Mutating a nanobody against an Acetobacter ribbon-helix-helix protein

The target was a ribbon-helix-helix domain-containing protein from Acetobacter, possibly just one domain of the full protein. Its binding site was mostly helical surface, with a short strand and some loops alongside.

Target sequence: MSAHLRKRSLILSGHDTSVALEPEFWRVLEDMARQHQQPLPVLVAQMDTERPPFQSLASFLRVQTVLWLQKQPAAHPTETSA

Starting nanobody: QVQLVESGGGLVQTGDSLRLSCAASGRTSSIAILGWFRQAPGKERELVAAIGWILDGTYYADFAKGRFTISRDNAKNMLYLRMSSLKPEDTAVYYCAARVVDPDTGYVTEYIYWGQGTQVTVSS

The two are predicted to dock like this:
């Protein structure tokens, strides 16, 4: 296994599905799930319903994390609220 | 269990615009896709437009393209349908409906949650 890829097992449409993404993408997906107040597996299932059939799930998730980051406002001032 | 309530229907004239709203409540975090359907008297219910709850993917039936716009506001748990250039053939009951994720199986259901519908009547 490449040190860059982390596999997670997910149940999608009643099937055990293994998804391998670099940790940076998992981190963004976890942030997306937290922002929507959803468990990560539920978020991925929701996103999978919008995936074009010609695109792999891993590729789709990577693209969507990038697009989500591009919509994020400038870094929030968490240090000022602490 | 998701509850959906439509509003904004009414009687309008040909060429008018109308904005339908759908308020979602209950376990809204399970919603995967929201859709607008319509059913004219004596006809089968048909999909008008759909939108993903997380991503901005949209679908429009051919008759809706260029005239109708679906949108959502997740902070308010609201789904909208803006209809413009209305025609008498758009007369129907419009329904809000949801496809949800079963968290135990990861299965995304068919449209199993439905609102009561709102009547849109377009006079000539």
């Amino acid at each position: 296994m490449s040190a860059h890829l982390r596999k997670r097992s997910l149940i999608l449409s009643g099937h055990d599905t293994s998804v391998a993404l670099e940790p940076e993408f998992w981190r963004v997906l976890e942030d997306m799930a937290r922002q929507h107040q959803q468990p990560l597996p539920v978020l991925v299932a929701q996103m999978d319903t919008e995936r074009p059939p010609f695109q792999s799930l891993a590729s789709f998730l990577r693209v969507q994390t990038v697009l989500w980051l591009q919509k994020q406002p400038a870094a929030h001032p968490t240090e000022t609220s602490a | 269990q998701v509850q959906l309530v439509e509003s904004g229907g009414g009687l309008v004239q040909t060429g008018d615009s109308l904005r339908l709203s759908c308020a979602a409540s209950g376990r809204t975090s399970s919603i995967a896709i929201l859709g607008w359907f319509r059913q004219a008297p004596g006809k089968e219910r048909e999909l008008v437009a759909a939108i993903g709850w997380i991503l901005d993917g949209t679908y429009y039936a051919d008759f809706a393209k260029g005239r109708f716009t679906i949108s959502r506001d997740n902070a308010k748990n609201m789904l909208y349908l803006r209809m413009s250039s209305l025609k008498p053939e758009d007369t129907a009951v419009y329904y809000c409906a949801a496809r949800v994720v079963d968290p135990d199986t990861g299965y995304v259901t068919e449209y199993i949650y439905w609102g009561q519908g709102t009547q849109v009547t377009v006079s000539s």

Every structure and outcome here was computed, and none was measured. Residues are numbered sequentially along each chain, without an antibody numbering scheme.

In the starting model, the nanobody's CDR1 backbone hydrogen-bonded to target Gln38 and Gln46. In CDR2, Ile54 lay against target His36, Leu43 and Gln46, with Leu55 against Met47, Glu50, Phe60 and Gln64. CDR3 reached target Val42, Ala45, Thr49, Ser13 and Gly14. Each round mutated the working design, meaning the best nanobody so far, and was compared with it.

Round 1 changed serine 29 to asparagine, isoleucine 31 to valine and glycine 52 to methionine, and the complex was predicted to form less readily. Ser29 and Ile31 in CDR1 had made backbone hydrogen bonds to target Gln46, with Ser29 also reaching Gln38, while Gly52 in CDR2 grazed target Glu50. The variant had no reliable pose. Methionine may have crowded a spot suited to glycine, but the three effects could not be separated.

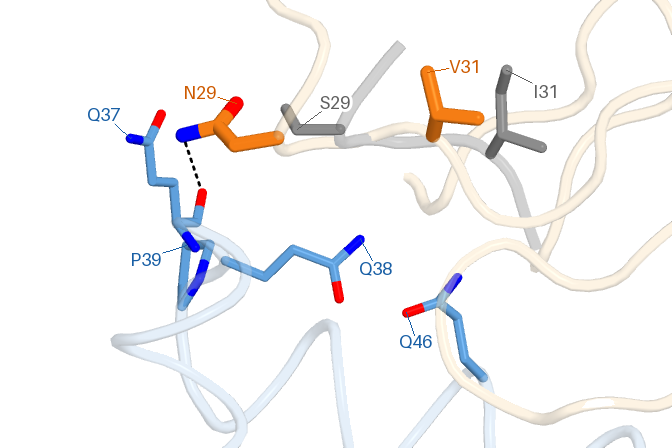
Serine 29 to asparagine and isoleucine 31 to valine near target Gln38 and Gln46, with old side chains gray, new ones orange and target residues blue. The close-ups each come from a single predicted structure, whose polar contacts are dashed; the description keeps to bonds found in a majority of the models.

Round 2 took serine 29 to aspartate, leucine 55 to glycine and aspartate 56 to tyrosine, and predicted affinity declined. Again the model could not place the nanobody confidently. Glycine removed the side chain that had covered target Met47 and Phe60, and tyrosine could not replace Asp56's salt bridge to target Lys71. Either loss might have mattered, as might the new charge in CDR1.

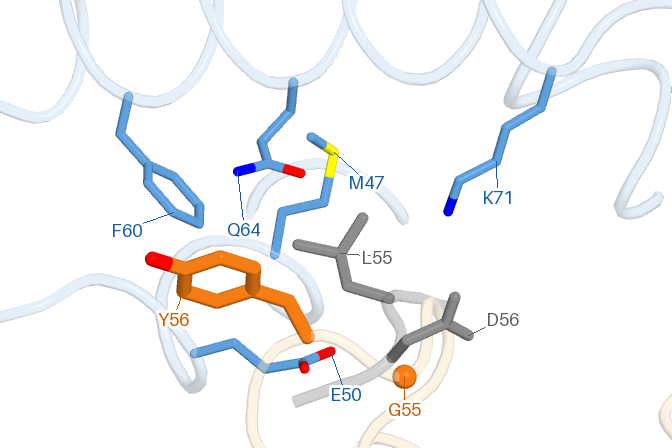
Aspartate 56 to tyrosine and leucine 55 to glycine, laid onto the earlier pose near target Met47, Phe60 and Lys71.

Round 3's variant, glycine 106 to threonine, looked like a better binder in the prediction. Gly106 in CDR3 had made a backbone-to-backbone hydrogen bond with target Ser13. Threonine instead hydrogen-bonded to the backbone of target Ile11 and packed against Ile11 and Pro41. Its hydroxyl and methyl groups probably suited a spot where exposed backbone lay beside nonpolar side chains. The nanobody's Thr105 lost its backbone bond to target Gly14, while its Ile54 gained contact with Met47. Thr106 was carried forward.

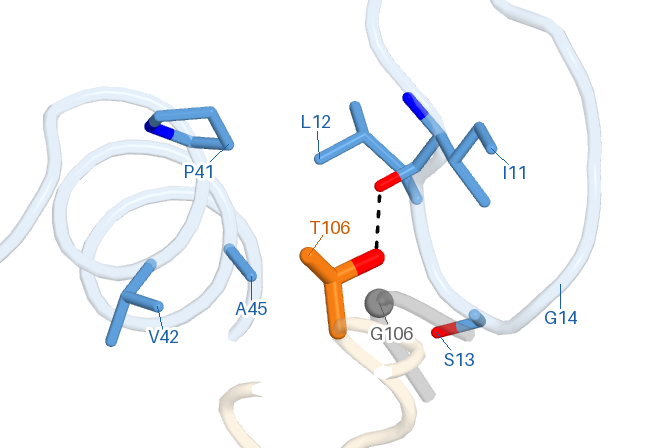
Glycine 106 to threonine, with target Ile11, Ser13 and Pro41.

In round 4, with isoleucine 33 to glutamine, leucine 55 to valine and tyrosine 107 to phenylalanine, the complex was expected to form about as readily as before. Position 33 traded packing on target Thr49 for a hydrogen bond to Glu50. Val55 kept leucine's packing partners but not its backbone bond to Glu50, and Phe107 rested on target Ser13 and Gly14 as tyrosine had. The nanobody's Asp56 regained its salt bridge to Lys71, and its Gly57 lost a bond to Glu50. These exchanges may have balanced out, and none of the mutations was kept.

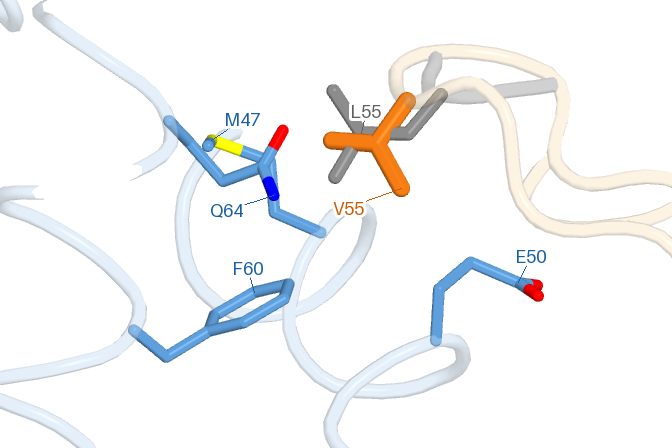
Leucine 55 to valine, with target Met47, Glu50, Phe60 and Gln64.

Round 5, serine 29 to histidine, brought no real departure in predicted affinity. Ser29 in the working design bonded to target Gln46 through its backbone, and histidine did the same while also reaching Gln38. Since these were main-chain bonds, the side chain probably contributed little. Serine stayed.

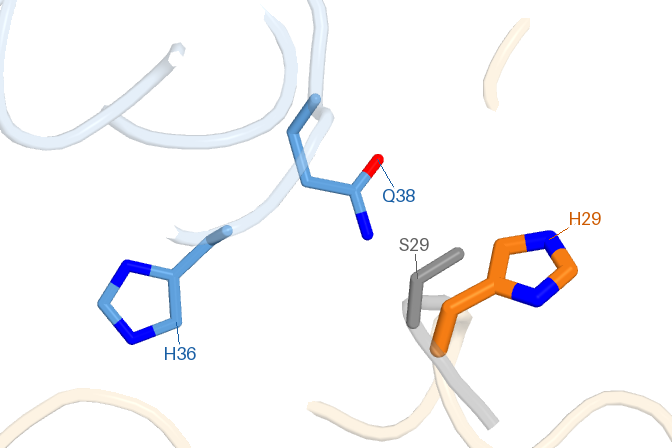
Serine 29 to histidine, beside target His36 and Gln38.

Round 6 paired isoleucine 33 to threonine with valine 101 to aspartate, and the variant was modelled as a far worse binder. Ile33 had leaned on target Thr49, and Val101 in CDR3 on Val42, Ala45 and Gln46. No dependable pose remained. Burying a carboxylate against valine and alanine is costly, so I would suspect the aspartate, although it was not tried alone.

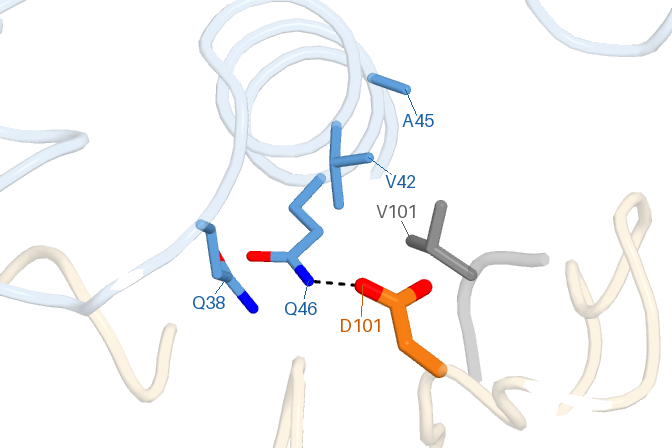
Valine 101 to aspartate, facing target Val42, Ala45 and Gln46.

Upon round 7's serine 30 to glutamine and alanine 32 to threonine, both in CDR1, the complex was predicted to form more readily. Position 30 only brushed target Gln38 and Gln46, before and after. Ala32 had simply packed against Gln46, whereas threonine also hydrogen-bonded to it and extended the packing to target Thr49. That made Thr32 the likelier contributor, though the pair was never split. The nanobody's Ile54 lost its contact with Met47. Both mutations joined the working design.

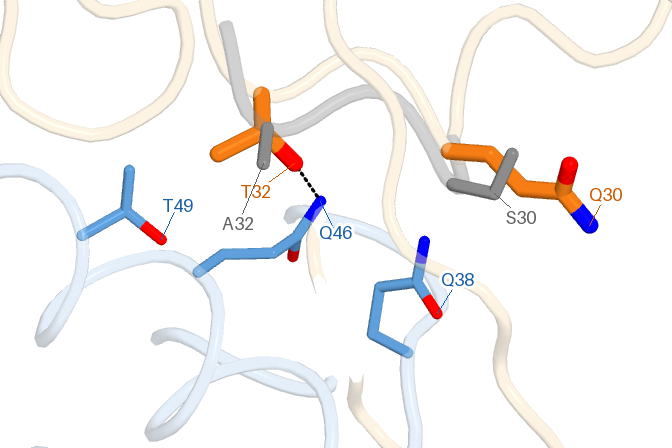
Alanine 32 to threonine and serine 30 to glutamine, with target Gln38, Gln46 and Thr49.

Round 8 changed threonine 105 to isoleucine, and predicted affinity fell sharply. Thr105 had made only glancing contact with target Ile11 and Gly14, yet the variant had no trustworthy pose. The contacts did not explain this. Perhaps the small polar side chain helped shape CDR3.

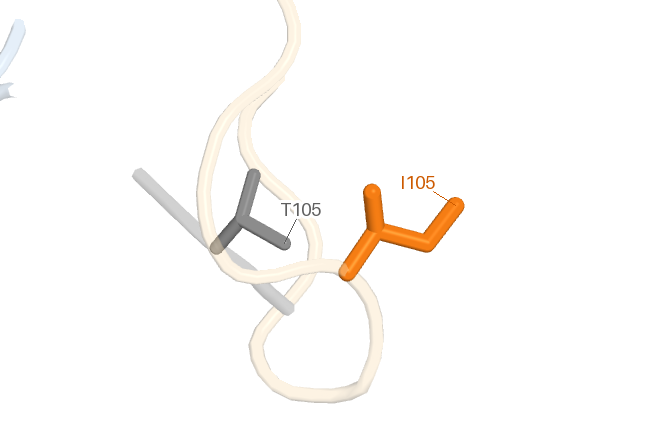
Threonine 105 to isoleucine, with no target residue close enough to be drawn.

The round 9 variant, leucine 55 to tyrosine, looked like a far worse binder in the model. Tyrosine kept the backbone bond to target Glu50 and the packing on Glu50, Phe60 and Gln64, but lost Met47. Elsewhere, the nanobody's Thr32 lost its hydrogen bond to Gln46, while its Val108 picked up Ala45. The ring may have been too bulky for this spot, shifting the nanobody enough to disturb CDR1.

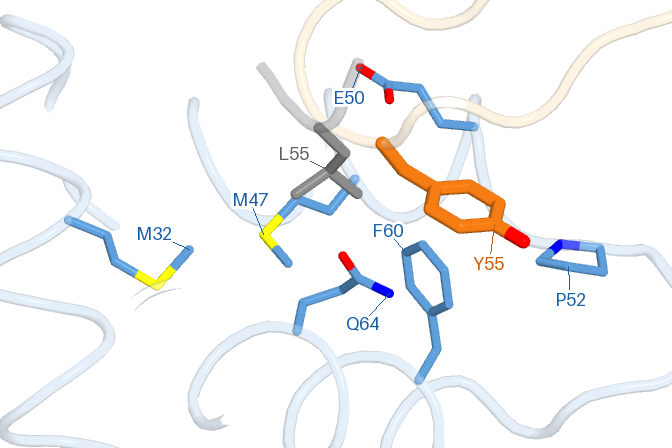
Leucine 55 to tyrosine, among target Met47, Glu50, Phe60 and Gln64.

With arginine 99 to isoleucine in round 10, the complex was computed to form far less readily. Arg99, at the base of CDR3, had hardly touched target Thr49, and the variant could not be placed with confidence. So faint a contact could not account for the drop. The arginine may have supported the nanobody's own loop structure.

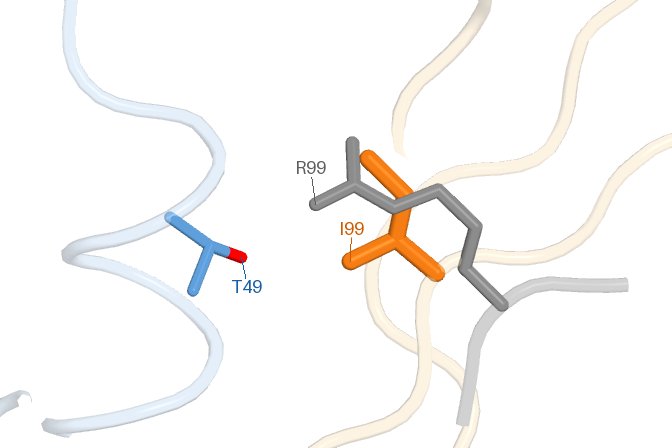
Arginine 99 to isoleucine, near target Thr49.

Round 11 combined threonine 32 to isoleucine with threonine 105 to tyrosine, and expected affinity declined steeply. Isoleucine lacks the hydroxyl that had let Thr32 bond to target Gln46, and position 105, still only skimming Ile11 and Gly14 beforehand, again received a larger, more hydrophobic residue. No reliable pose emerged. Given round 8, the mutation at 105 might have been enough by itself.

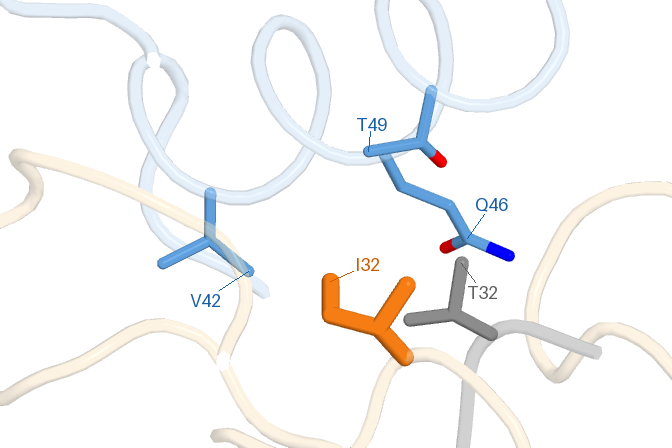
Threonine 32 to isoleucine, with target Val42, Gln46 and Thr49.

Round 12's variant, leucine 55 to isoleucine plus valine 101 to threonine, was predicted to be a far worse binder and had no settled pose. Isoleucine moved the branch point of the side chain lying against target Met47 and Phe60. Threonine kept valine's shape but put a hydroxyl where Val101 had met target Val42 and Gln46. Since the branched Val55 had been tolerated in round 4, polarity at 101 seemed the likelier cause, without being isolated.

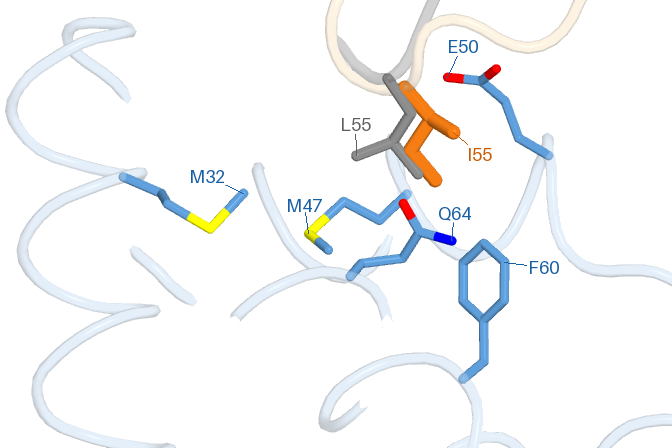
Leucine 55 to isoleucine, laid onto the earlier pose near target Met47, Glu50 and Phe60.

After isoleucine 33 to valine and leucine 55 to proline in round 13, the complex was expected to form much less readily. Valine shortened a side chain that had rested on target Thr49 and Glu50. Proline restricts the backbone and has no amide hydrogen, so it could have disrupted position 55's main-chain bond to Glu50. With no convincing pose, that remained an inference.

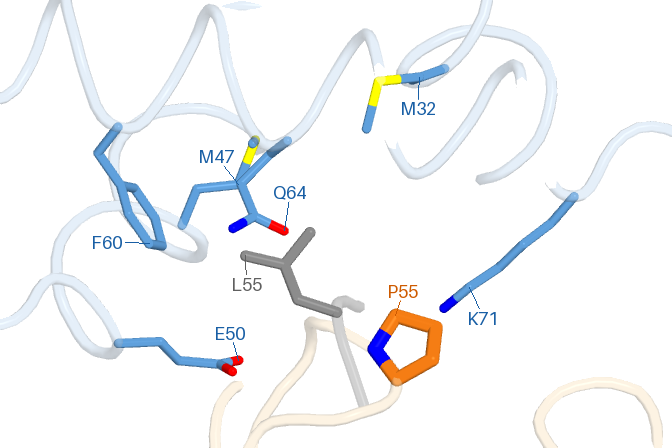
Leucine 55 to proline, with target Met47, Glu50, Phe60 and Gln64.

Round 14 changed isoleucine 31 to leucine and leucine 55 to threonine, and predicted affinity improved. Leu31 preserved the backbone bond to target Gln46. Thr55 kept its backbone bond to target Glu50, added a side-chain hydrogen bond to it, and still packed on Phe60 and Gln64. It gave up Met47, but the nanobody's Ile54 took over that contact and also met Glu50, while its Trp53 gained a backbone bond to Glu50. Its Ile33 lost contact with Thr49. A compact hydrogen-bond donor at 55 plausibly let CDR2 settle around the glutamate, though Leu31 may have helped too. Both were carried forward.

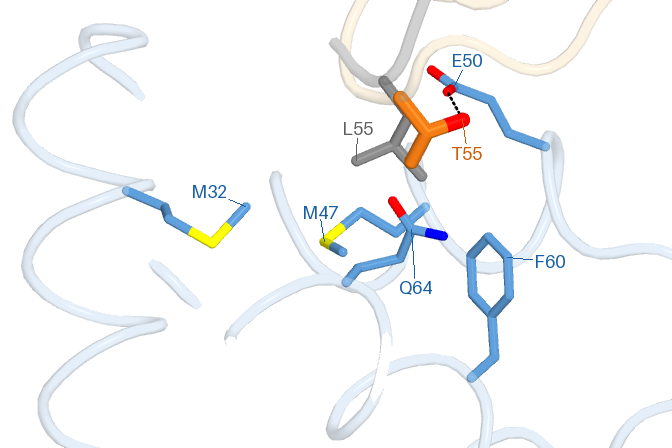
Leucine 55 to threonine, with target Met47, Glu50, Phe60 and Gln64.

Round 15's variant carried aspartate 56 to alanine, glycine 57 to leucine and tyrosine 107 to asparagine, and it was modelled as a better binder. Ala56 gave up the salt bridge to target Lys71, and Asn107 gave up tyrosine's packing on Ser13 and Gly14 and its bond to the Ser13 backbone. However, where Gly57 had made no steady contact, leucine packed against target Pro52 and Phe60. The nanobody's Thr32 exchanged its bond to the Gln46 side chain for bonds to that residue's backbone and to Glu50. Its Ile33 regained Thr49, and its Pro103 lost Val42. Covering the nonpolar patch may have outweighed the losses, and all three mutations were kept.

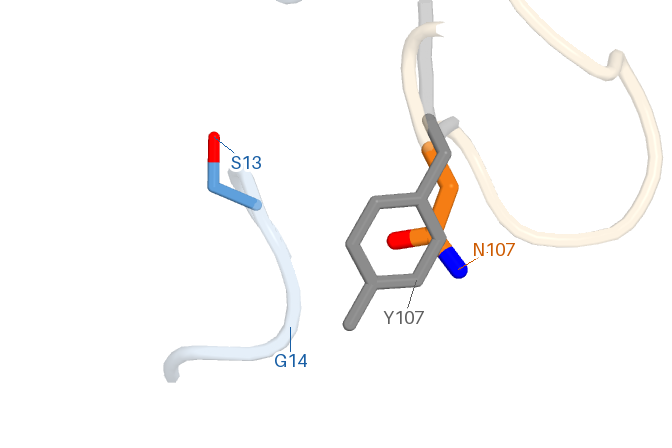
Tyrosine 107 to asparagine, beside target Ser13 and Gly14.

In round 16, upon serine 29 to arginine, glycine 52 to serine and leucine 57 to glycine, the complex was predicted to form far less readily. Ser29 had bonded to target Gln46 through its backbone, and Gly52 had grazed Glu50. Reverting position 57 removed the side chain covering target Pro52 and Phe60, and no reliable pose was found. That loss was a plausible cause, but so was replacing Gly52, which had also been mutated in round 1.

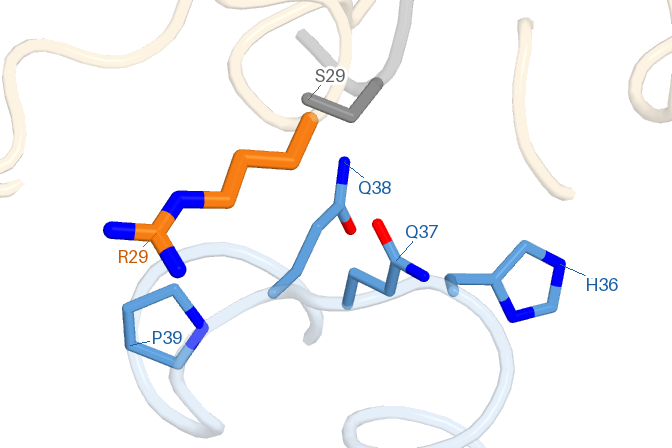
Serine 29 to arginine, near target His36, Gln37, Gln38 and Pro39.

The best design overall came from round 15. It carried Gln30, Leu31, Thr32, Thr55, Ala56, Leu57, Thr106 and Asn107, had a confidently modelled interface, and was predicted to bind far better than the starting nanobody.

Final nanobody: QVQLVESGGGLVQTGDSLRLSCAASGRTSQLTILGWFRQAPGKERELVAAIGWITALTYYADFAKGRFTISRDNAKNMLYLRMSSLKPEDTAVYYCAARVVDPDTTNVTEYIYWGQGTQVTVSS

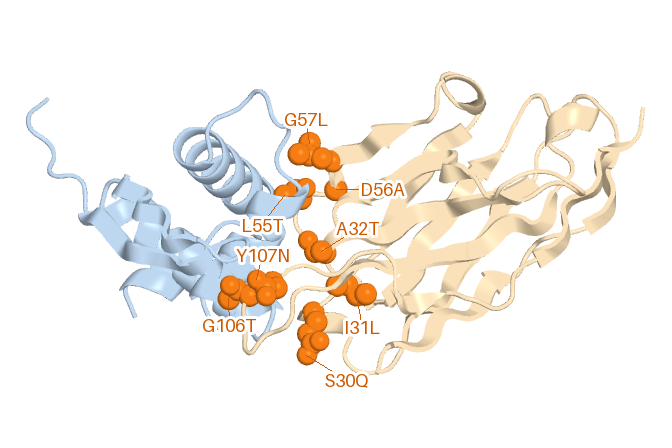
The whole final complex, with the target pale blue, the nanobody pale orange and side chains that differ from the start as orange spheres.

The predictions favored a binder built around target Gln46 and Glu50, with the CDR1 backbone bonding to the first and the CDR2 backbone to the second. They favored small hydroxyl-bearing residues that both pack and hydrogen-bond: nanobody Thr32 at Gln46 and Glu50, Thr55 at Glu50, and Thr106 at Ile11 and Pro41. Only Thr106 was tested alone. Aliphatic side chains covered the surrounding surface, with nanobody Ile54 on target His36, Leu43 and Met47, Leu57 on Pro52 and Phe60, Val101 on Val42 and Ala45, and Ile33 and Val108 on Thr49. The salt bridge to target Lys71 and an aromatic at nanobody position 107 appeared dispensable.

On the nanobody, the predictions argued most directly against tyrosine at 55 and isoleucine at 99 or 105, even though the latter two positions scarcely met the target. From combined mutations only, they also discouraged polar residues at 101, glycine or proline at 55, and replacing Gly52.